# Side-chain swaps in a minibinder for a DUF2815 family protein

The target is a DUF2815 family protein from Chelatococcus.

Target sequence: MAINPLVCRISQKTGNIITPRIRMVYPALFKPWAPRGSDQEPKFQLTILVPKAADIALLKKGAQDAAFAEFGKDAKGVKTPFIKTEEQERFADYADEYPTMIRARSNERPGVADREGKDVFEDRADEVYGGRWAFVSLRPYAWKHPTGGKGVSFGLQNVQLLEDDEPIGGGRVAASSEFEPVEGIGGDDSEDAASLFV

Starting binder sequence: GLSEEVKETARGYLTFFGFDEEEQEQLVEILEEAAEEPSVEEALAALEARRPSSPILQLAYKKMEPFGGLDPFAEQILELARE

Predicted starting complex, target first:
Amino acid sequence: MAINPLVCRISQKTGNIITPRIRMVYPALFKPWAPRGSDQEPKFQLTILVPKAADIALLKKGAQDAAFAEFGKDAKGVKTPFIKTEEQERFADYADEYPTMIRARSNERPGVADREGKDVFEDRADEVYGGRWAFVSLRPYAWKHPTGGKGVSFGLQNVQLLEDDEPIGGGRVAASSEFEPVEGIGGDDSEDAASLFV
Amino acid sequence: GLSEEVKETARGYLTFFGFDEEEQEQLVEILEEAAEEPSVEEALAALEARRPSSPILQLAYKKMEPFGGLDPFAEQILELARE
């Protein structure tokens, strides 16, 4: 049976949640990235634009389960990993087609594969660009920060490149270093940095 | 009823499912009323009985259909209320 590109699925090999077909933006899959002037540790990452027609129920459930397991009834102010695209100035024109954004990050390099499932390495880095369609393998995790609150994020595990399409966004995040020096981003609070990177 | 702690917890978790602030408030109020039943099983039965006449419950069951409707979530909250 063919893969349904409009719904999530669970990897039987890893238990990770695999997204519907999505479009990536700000990919940093071969070199970790941090905002210029930030105290943050650089991370491998990408941001996911979720198509309006896609069903991310499994991602919502996975995130809530992770929050419940960690926080139980101590969940006041728990932050979700789901971002409203319409509130993101740089992507406002995309909000009708892609109403939800998700950021995914990892300290470890994610696997990248092409449509045939073959590994993609840095010598093919040009195939990874903002706007490219992909399936993304994610793992929800809960976090708590002394000054940044508590929430759930998605750990970036693997990416499978799919169709080419028109580019979205500028160059890589490093190339868009003209993001304010909010890059000095209110300190090391990962929540603050995450919110600015929205 | 539900303590303020449990109500805030329920609101926090409802955001994961895309309910807005007004929808959250309505659902928490209904859960608080259901929590007056002697047991979680009876509270869930009360929710089911109320469902046909409650637009917000109908919406919640529809939005949470992939998860078996509202009941699994409601059970989580009602169990927390009884800890």

All structures and binding effects described here are computed predictions, and none has been measured.

## Helices 1 and 5 of the binder

Problem: How does p.Phe73Trp, in binder helix 5, compare with the reference (the best design so far, here the starting binder)?

Solution: Predicted binding is reduced. The binder's Phe73 only grazes target Gln64, and the variant cannot be placed confidently on the target. So light a contact explains little, though the larger ring may disturb the binder's own packing.

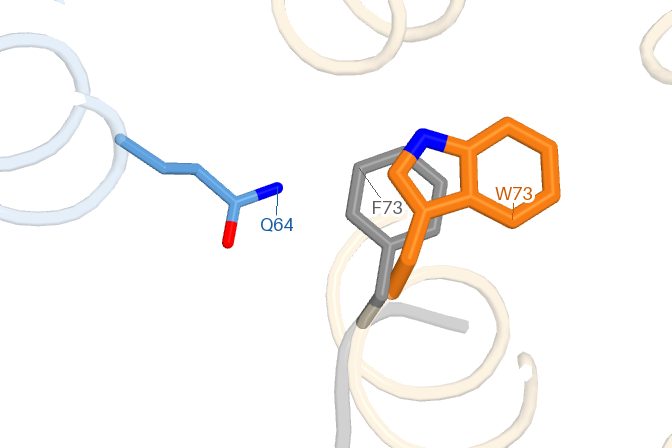
The p.Phe73Trp swap near target Gln64, with the old side chain gray, the new one orange and target residues blue. In every panel, a dashed line is a polar contact in that particular model; a bond that most other predictions lack is treated as absent in the text.

Problem: What does p.Gln76Trp do in the same helix?

Solution: It greatly reduces predicted binding. The binder's Gln76 hydrogen-bonds to target Gln64 and rests against target Phe68. Tryptophan replaces a flexible amide with a rigid double ring that may not fit there, and no reliable pose emerges. The reference stays.

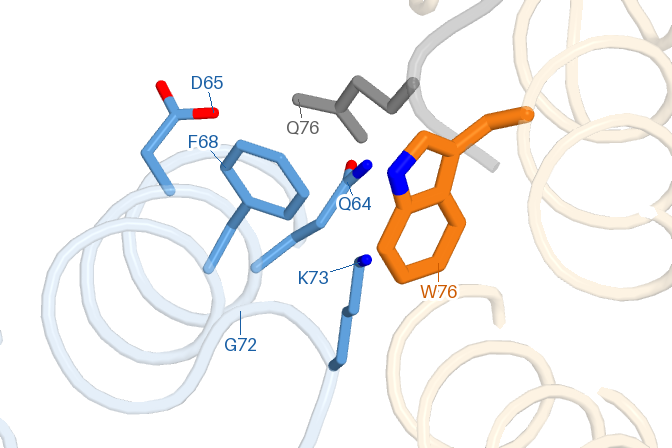
The p.Gln76Trp swap with target Gln64, Asp65 and Phe68.

Problem: How does a variant combining p.Thr15Tyr, p.Phe17Gln and p.Leu80Glu fare?

Solution: Predicted binding is sharply reduced. In binder helix 1, Thr15 brushes target Val78 and Thr80, while Phe17 lies against target Gln64. In helix 5, Leu80 meets target Phe68 and Lys73. The variant's placement is uncertain. Making two hydrophobic contacts polar could be costly, but no single swap can be blamed.

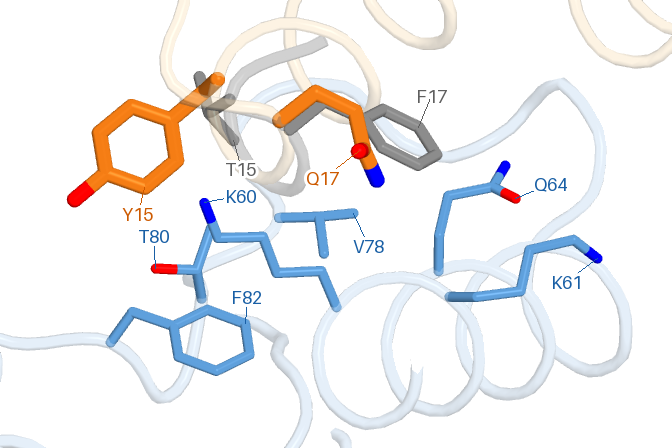
The p.Thr15Tyr and p.Phe17Gln swaps, laid onto the earlier pose, with target Gln64, Val78 and Thr80.

Problem: What follows from p.Phe17Leu alone?

Solution: Predicted binding is again much reduced. The binder loses the ring that lies against target Gln64, and the complex has no dependable arrangement. Leucine is still hydrophobic, so the size or flat shape of phenylalanine probably matters.

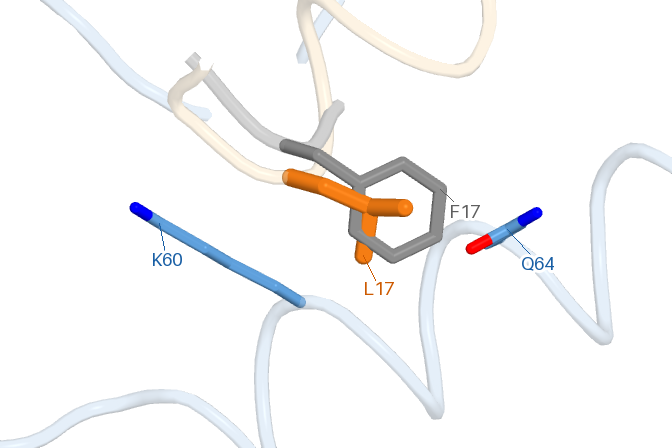
The p.Phe17Leu swap with target Lys60 and Gln64.

Problem: What happens with p.Tyr13Trp, p.Tyr61Arg and p.Gln76Tyr together?

Solution: Together they reduce predicted binding. The binder's Tyr13, in helix 1, touches target Gln64, Ala67, Phe68, Gly72 and Ala75, and hydrogen-bonds to the backbone of Ala67 and Gly72. Binder Tyr61, in helix 4, has no lasting target contact, while binder Gln76 gives up its amide. The variant's pose is unresolved. Crowding at positions 13 and 76 is plausible, but the effects cannot be separated.

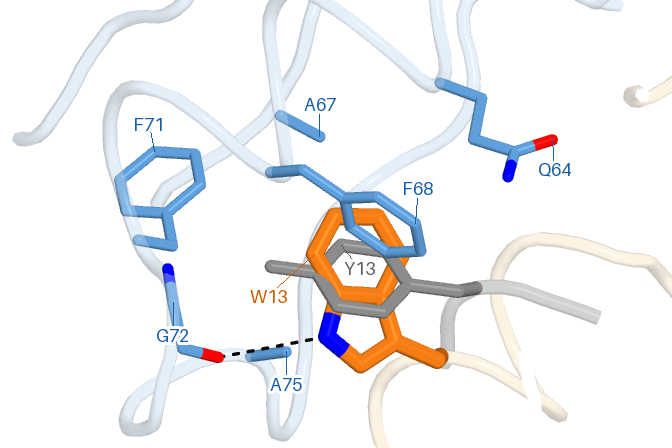
The p.Tyr13Trp swap with target Ala67, Phe68, Gly72 and Ala75.

Problem: How does the shorter amide of p.Gln76Asn perform?

Solution: Predicted binding is reduced, and the reference stays. No trustworthy pose shows the new contacts. With one methylene fewer, the binder's Asn76 may fall short of target Gln64 and Phe68, which suggests that similar chemistry is insufficient without the same reach.

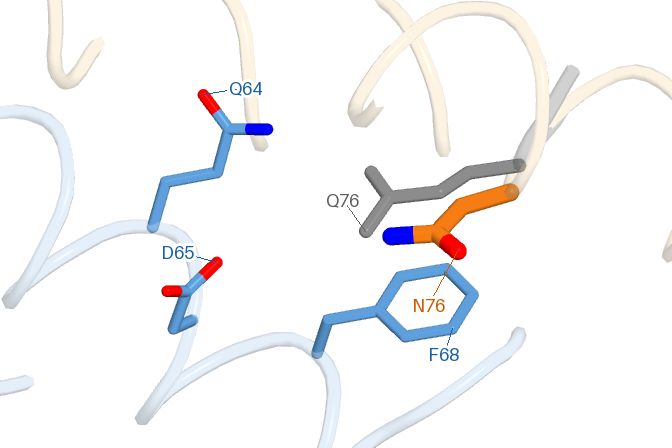
The p.Gln76Asn swap with target Gln64, Asp65 and Phe68.

Problem: What is the effect of p.Glu5Ser, p.Glu8Trp and p.Tyr13Thr, all in binder helix 1?

Solution: The set leaves predicted binding greatly reduced. The binder's Glu5 and Glu8 lie against target loop residues Lys73 and Lys76, respectively, where negative charge should be welcome. The variant removes both charges, shrinks position 13 and finds no convincing placement. Any of these swaps could be responsible.

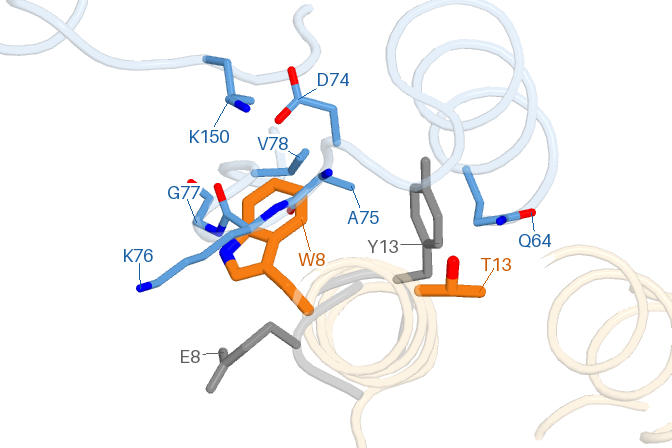
The p.Tyr13Thr and p.Glu8Trp swaps, laid onto the earlier pose, with target Gln64, Ala75 and Lys76.

Problem: How does p.Phe16Leu, also in helix 1, fare?

Solution: Predicted binding is greatly improved, and this variant becomes the reference. The binder's Phe16 sits among target Ala63, Gln64, Ala67, Val78, Thr80, Pro81 and Val152, a largely nonpolar patch where helix, loop and strand meet. Leucine keeps these contacts except Ala67 and Pro81.

Its neighbours adjust too. Binder Tyr13 gains a backbone hydrogen bond to target Gln64, binder Thr15 settles against target Thr80, and binder Phe17 moves from target Gln64 to Lys60. Binder Thr9 and Pro66 lose touch with target Ala75 and Ala57, respectively. The smaller side chain may let the whole helix seat more comfortably.

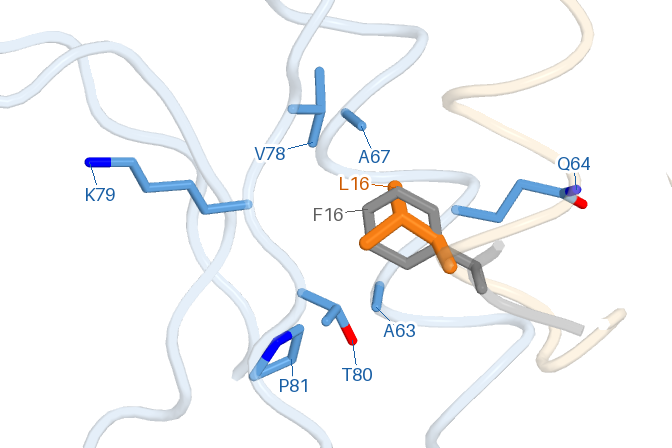
The p.Phe16Leu swap with target Ala63, Gln64, Val78 and Thr80.

## Around the target's Lys61

Problem: With Leu16 carried forward, what do p.Thr15Gly, p.Phe67Asp and p.Phe73Leu do together?

Solution: Predicted binding is strongly reduced. The binder's Thr15 touches target Thr80, its loop residue Phe67 covers target Ala57, Leu58 and Lys61, and its Phe73 skims target Gln64. The variant has no settled pose. Glycine can weaken a helix and aspartate suits a greasy surface poorly, but each swap's share is unknown.

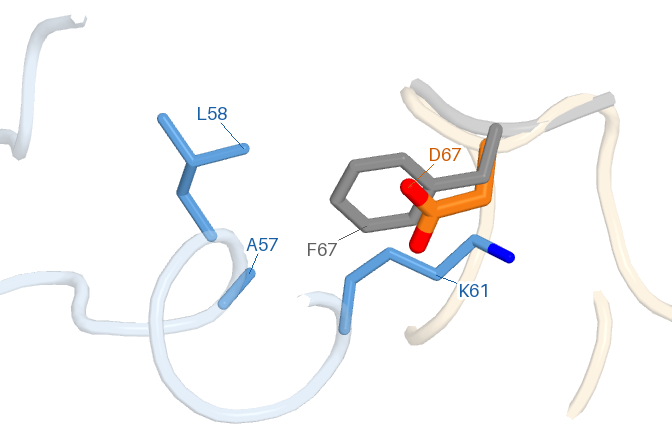
The p.Phe67Asp swap, laid onto the earlier pose, with target Ala57, Leu58 and Lys61.

Problem: Where does p.Phe17Met leave the design?

Solution: It leaves predicted binding much reduced, so it is dropped. In the reference, binder Phe17 lies on target Lys60 and Lys61, whereas methionine contacts target Gln64. Binder Phe67 trades target Ala57 and Leu58 for Lys60, binder Pro66 regains target Ala57, and binder Tyr13 stops packing against target Gln64. Taken with the leucine variant, this suggests that a flat ring best holds this part of the interface in place.

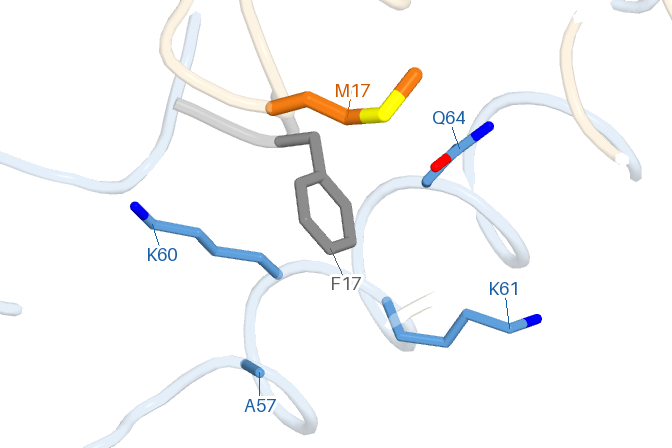
The p.Phe17Met swap with target Lys60, Lys61 and Gln64.

Problem: What does p.Phe67His do in the binder's loop?

Solution: A large reduction in predicted binding follows, with no reliable pose. Histidine keeps a ring but is smaller and more polar. Target Ala57, Leu58 and the hydrocarbon stem of Lys61 probably favor a nonpolar partner, which also fits the aspartate-containing variant.

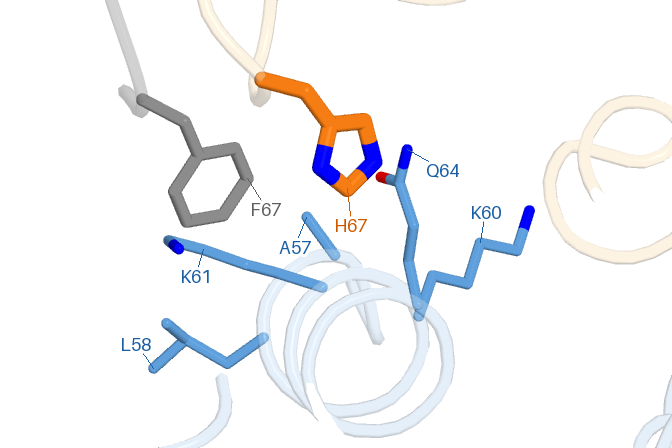
The p.Phe67His swap with target Ala57, Leu58 and Lys61.

## Around the target's Phe68 and the following loop

Problem: How does p.Gln76Phe compare with the reference?

Solution: Predicted binding is greatly reduced, and the variant's position is uncertain. In this reference, binder Gln76 rests on target Phe68 without a steady hydrogen bond to target Gln64, so losing that bond cannot be the whole explanation. The aromatic and asparagine variants together suggest a need for glutamine's length and slender shape.

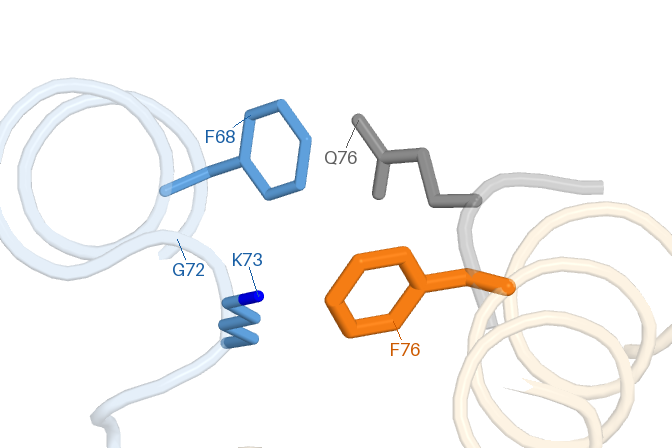
The p.Gln76Phe swap with target Phe68, Gly72 and Lys73.

Problem: What comes of p.Thr9Gln, in binder helix 1?

Solution: This swap sharply reduces predicted binding. The binder's Thr9 nestles against target Lys73 and hydrogen-bonds to its backbone. Glutamine can also form hydrogen bonds, but its polar end may overshoot so close a partner. No dependable pose is available to check this.

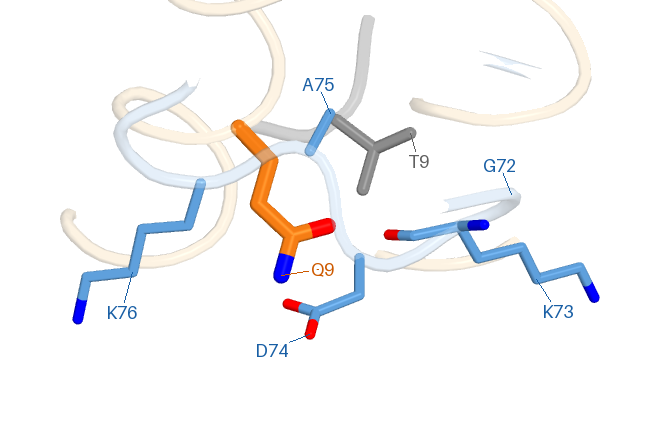
The p.Thr9Gln swap with target Lys73, Asp74 and Ala75.

Problem: How does p.Tyr13Ile fare?

Solution: Predicted binding is much reduced. The reference's Tyr13 contacts target Gln64, Ala67, Phe68 and Ala75, with hydrogen bonds to Gln64 and the Gly72 backbone. The variant cannot be placed with confidence. Isoleucine branches right beside the backbone, as threonine does, which may suit this helical site poorly.

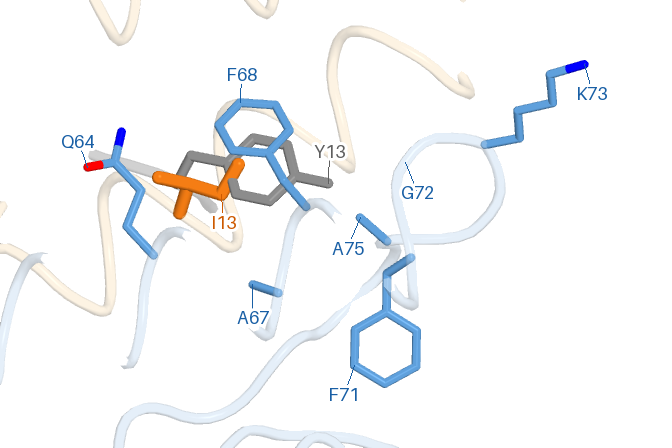
The p.Tyr13Ile swap with target Gln64, Ala67, Phe68 and Ala75.

Problem: What does p.Phe73Leu do on its own?

Solution: It reduces predicted binding by a wide margin and leaves no credible pose. The faint contact between binder Phe73 and target Gln64 does not account for this. Since both larger and smaller replacements fare worse, the ring may help hold the binder's helices in position.

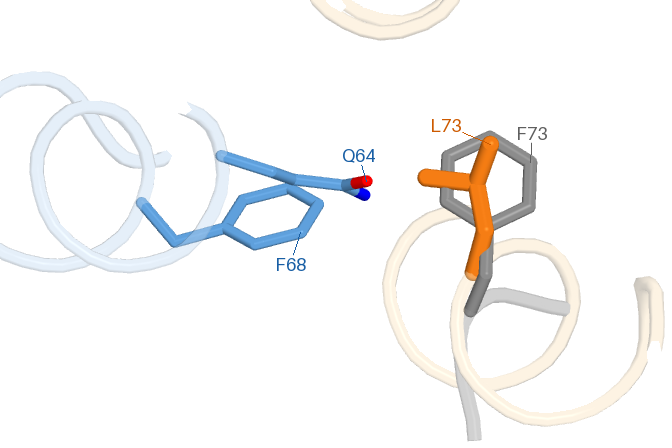
The p.Phe73Leu swap with target Gln64 and Phe68.

Problem: How does p.Tyr13Leu fare?

Solution: Predicted binding is improved, making this variant the reference. The binder's Leu13 keeps the backbone hydrogen bond to target Gln64 and the contacts with Gln64, Ala67, Phe68 and Ala75, but loses the bond to Gly72. Binder Thr9 now touches target Ala75 and hydrogen-bonds to its backbone. Binder Glu5 regains target Lys73, while binder Thr15 leaves target Thr80.

Tyrosine's hydroxyl therefore appears dispensable. Leucine branches farther out than isoleucine and is more compact than the aromatics, so it may fill the site while letting helix 1 approach the target loop.

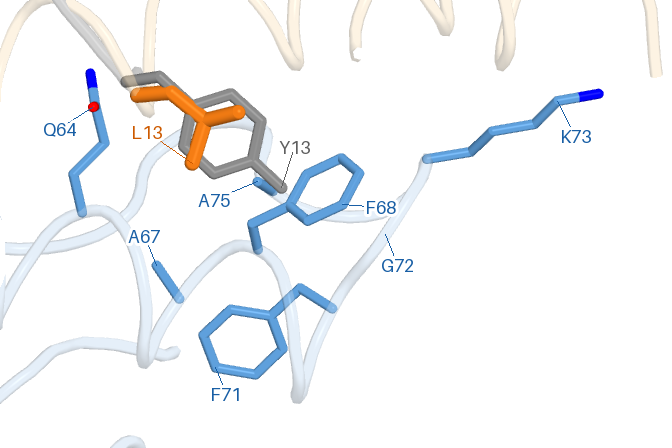
The p.Tyr13Leu swap with target Gln64, Ala67, Phe68 and Ala75.

## The rim and outer surface

Problem: With Leu13 and Leu16 in place, what do p.Glu32Ser, p.Pro66Asn and p.Glu79Ser do together?

Solution: They improve predicted binding, and all three are kept. Binder positions 32 (helix 2) and 79 (helix 5) make no persistent target contact before or after. In the binder's loop, Pro66 has none either, and Asn66 just brushes target Asp55. These contacts do not explain the gain. Reduced negative charge or a freer loop might contribute, but no swap is isolated.

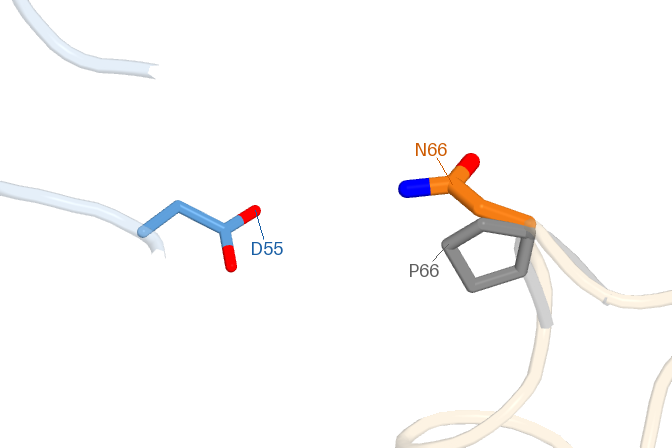
The p.Pro66Asn swap with target Asp55.

## What this target wants from a binder

The best design carries p.Tyr13Leu, p.Phe16Leu, p.Glu32Ser, p.Pro66Asn and p.Glu79Ser. Its modelled interface is confident, and its predicted binding is greatly improved over the start.

Final binder sequence: GLSEEVKETARGLLTLFGFDEEEQEQLVEILSEAAEEPSVEEALAALEARRPSSPILQLAYKKMENFGGLDPFAEQILSLARE

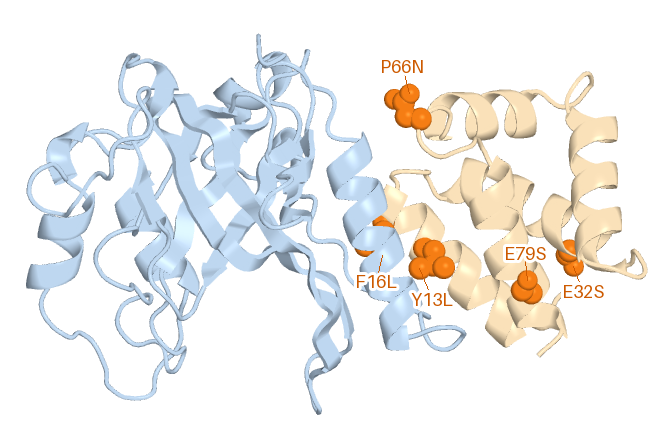
The whole final complex, with the target pale blue, the binder pale orange and side chains that differ from the start as orange spheres.

The predictions favor leucine at two central positions of binder helix 1. Leu13 meets target Gln64, Ala67 and Phe68, and Leu16 meets target Ala63, Gln64, Val78, Thr80 and Val152. Nearby, they favor a short hydrogen-bonding side chain, binder Thr9, against the backbone of target Lys73 and Ala75. Binder Glu5 and Glu8 lie against target Lys73 and Lys76, though neither is tested alone.

Phenylalanine is favored at binder position 17, against target Lys60 and Lys61, and at position 67, against target Ala57, Leu58 and Lys61. In binder helix 5, the predictions favor Phe73 beside target Gln64 and the slender Gln76 beside target Phe68. Binder Leu80 also covers target Phe68, but is only changed in combination.

The predictions argue against isoleucine at binder position 13, a longer side chain at 9, aliphatic replacements at 17, polar ones at 67, and rings or a shorter amide at 76. They also discourage resizing Phe73, however light its target contact appears.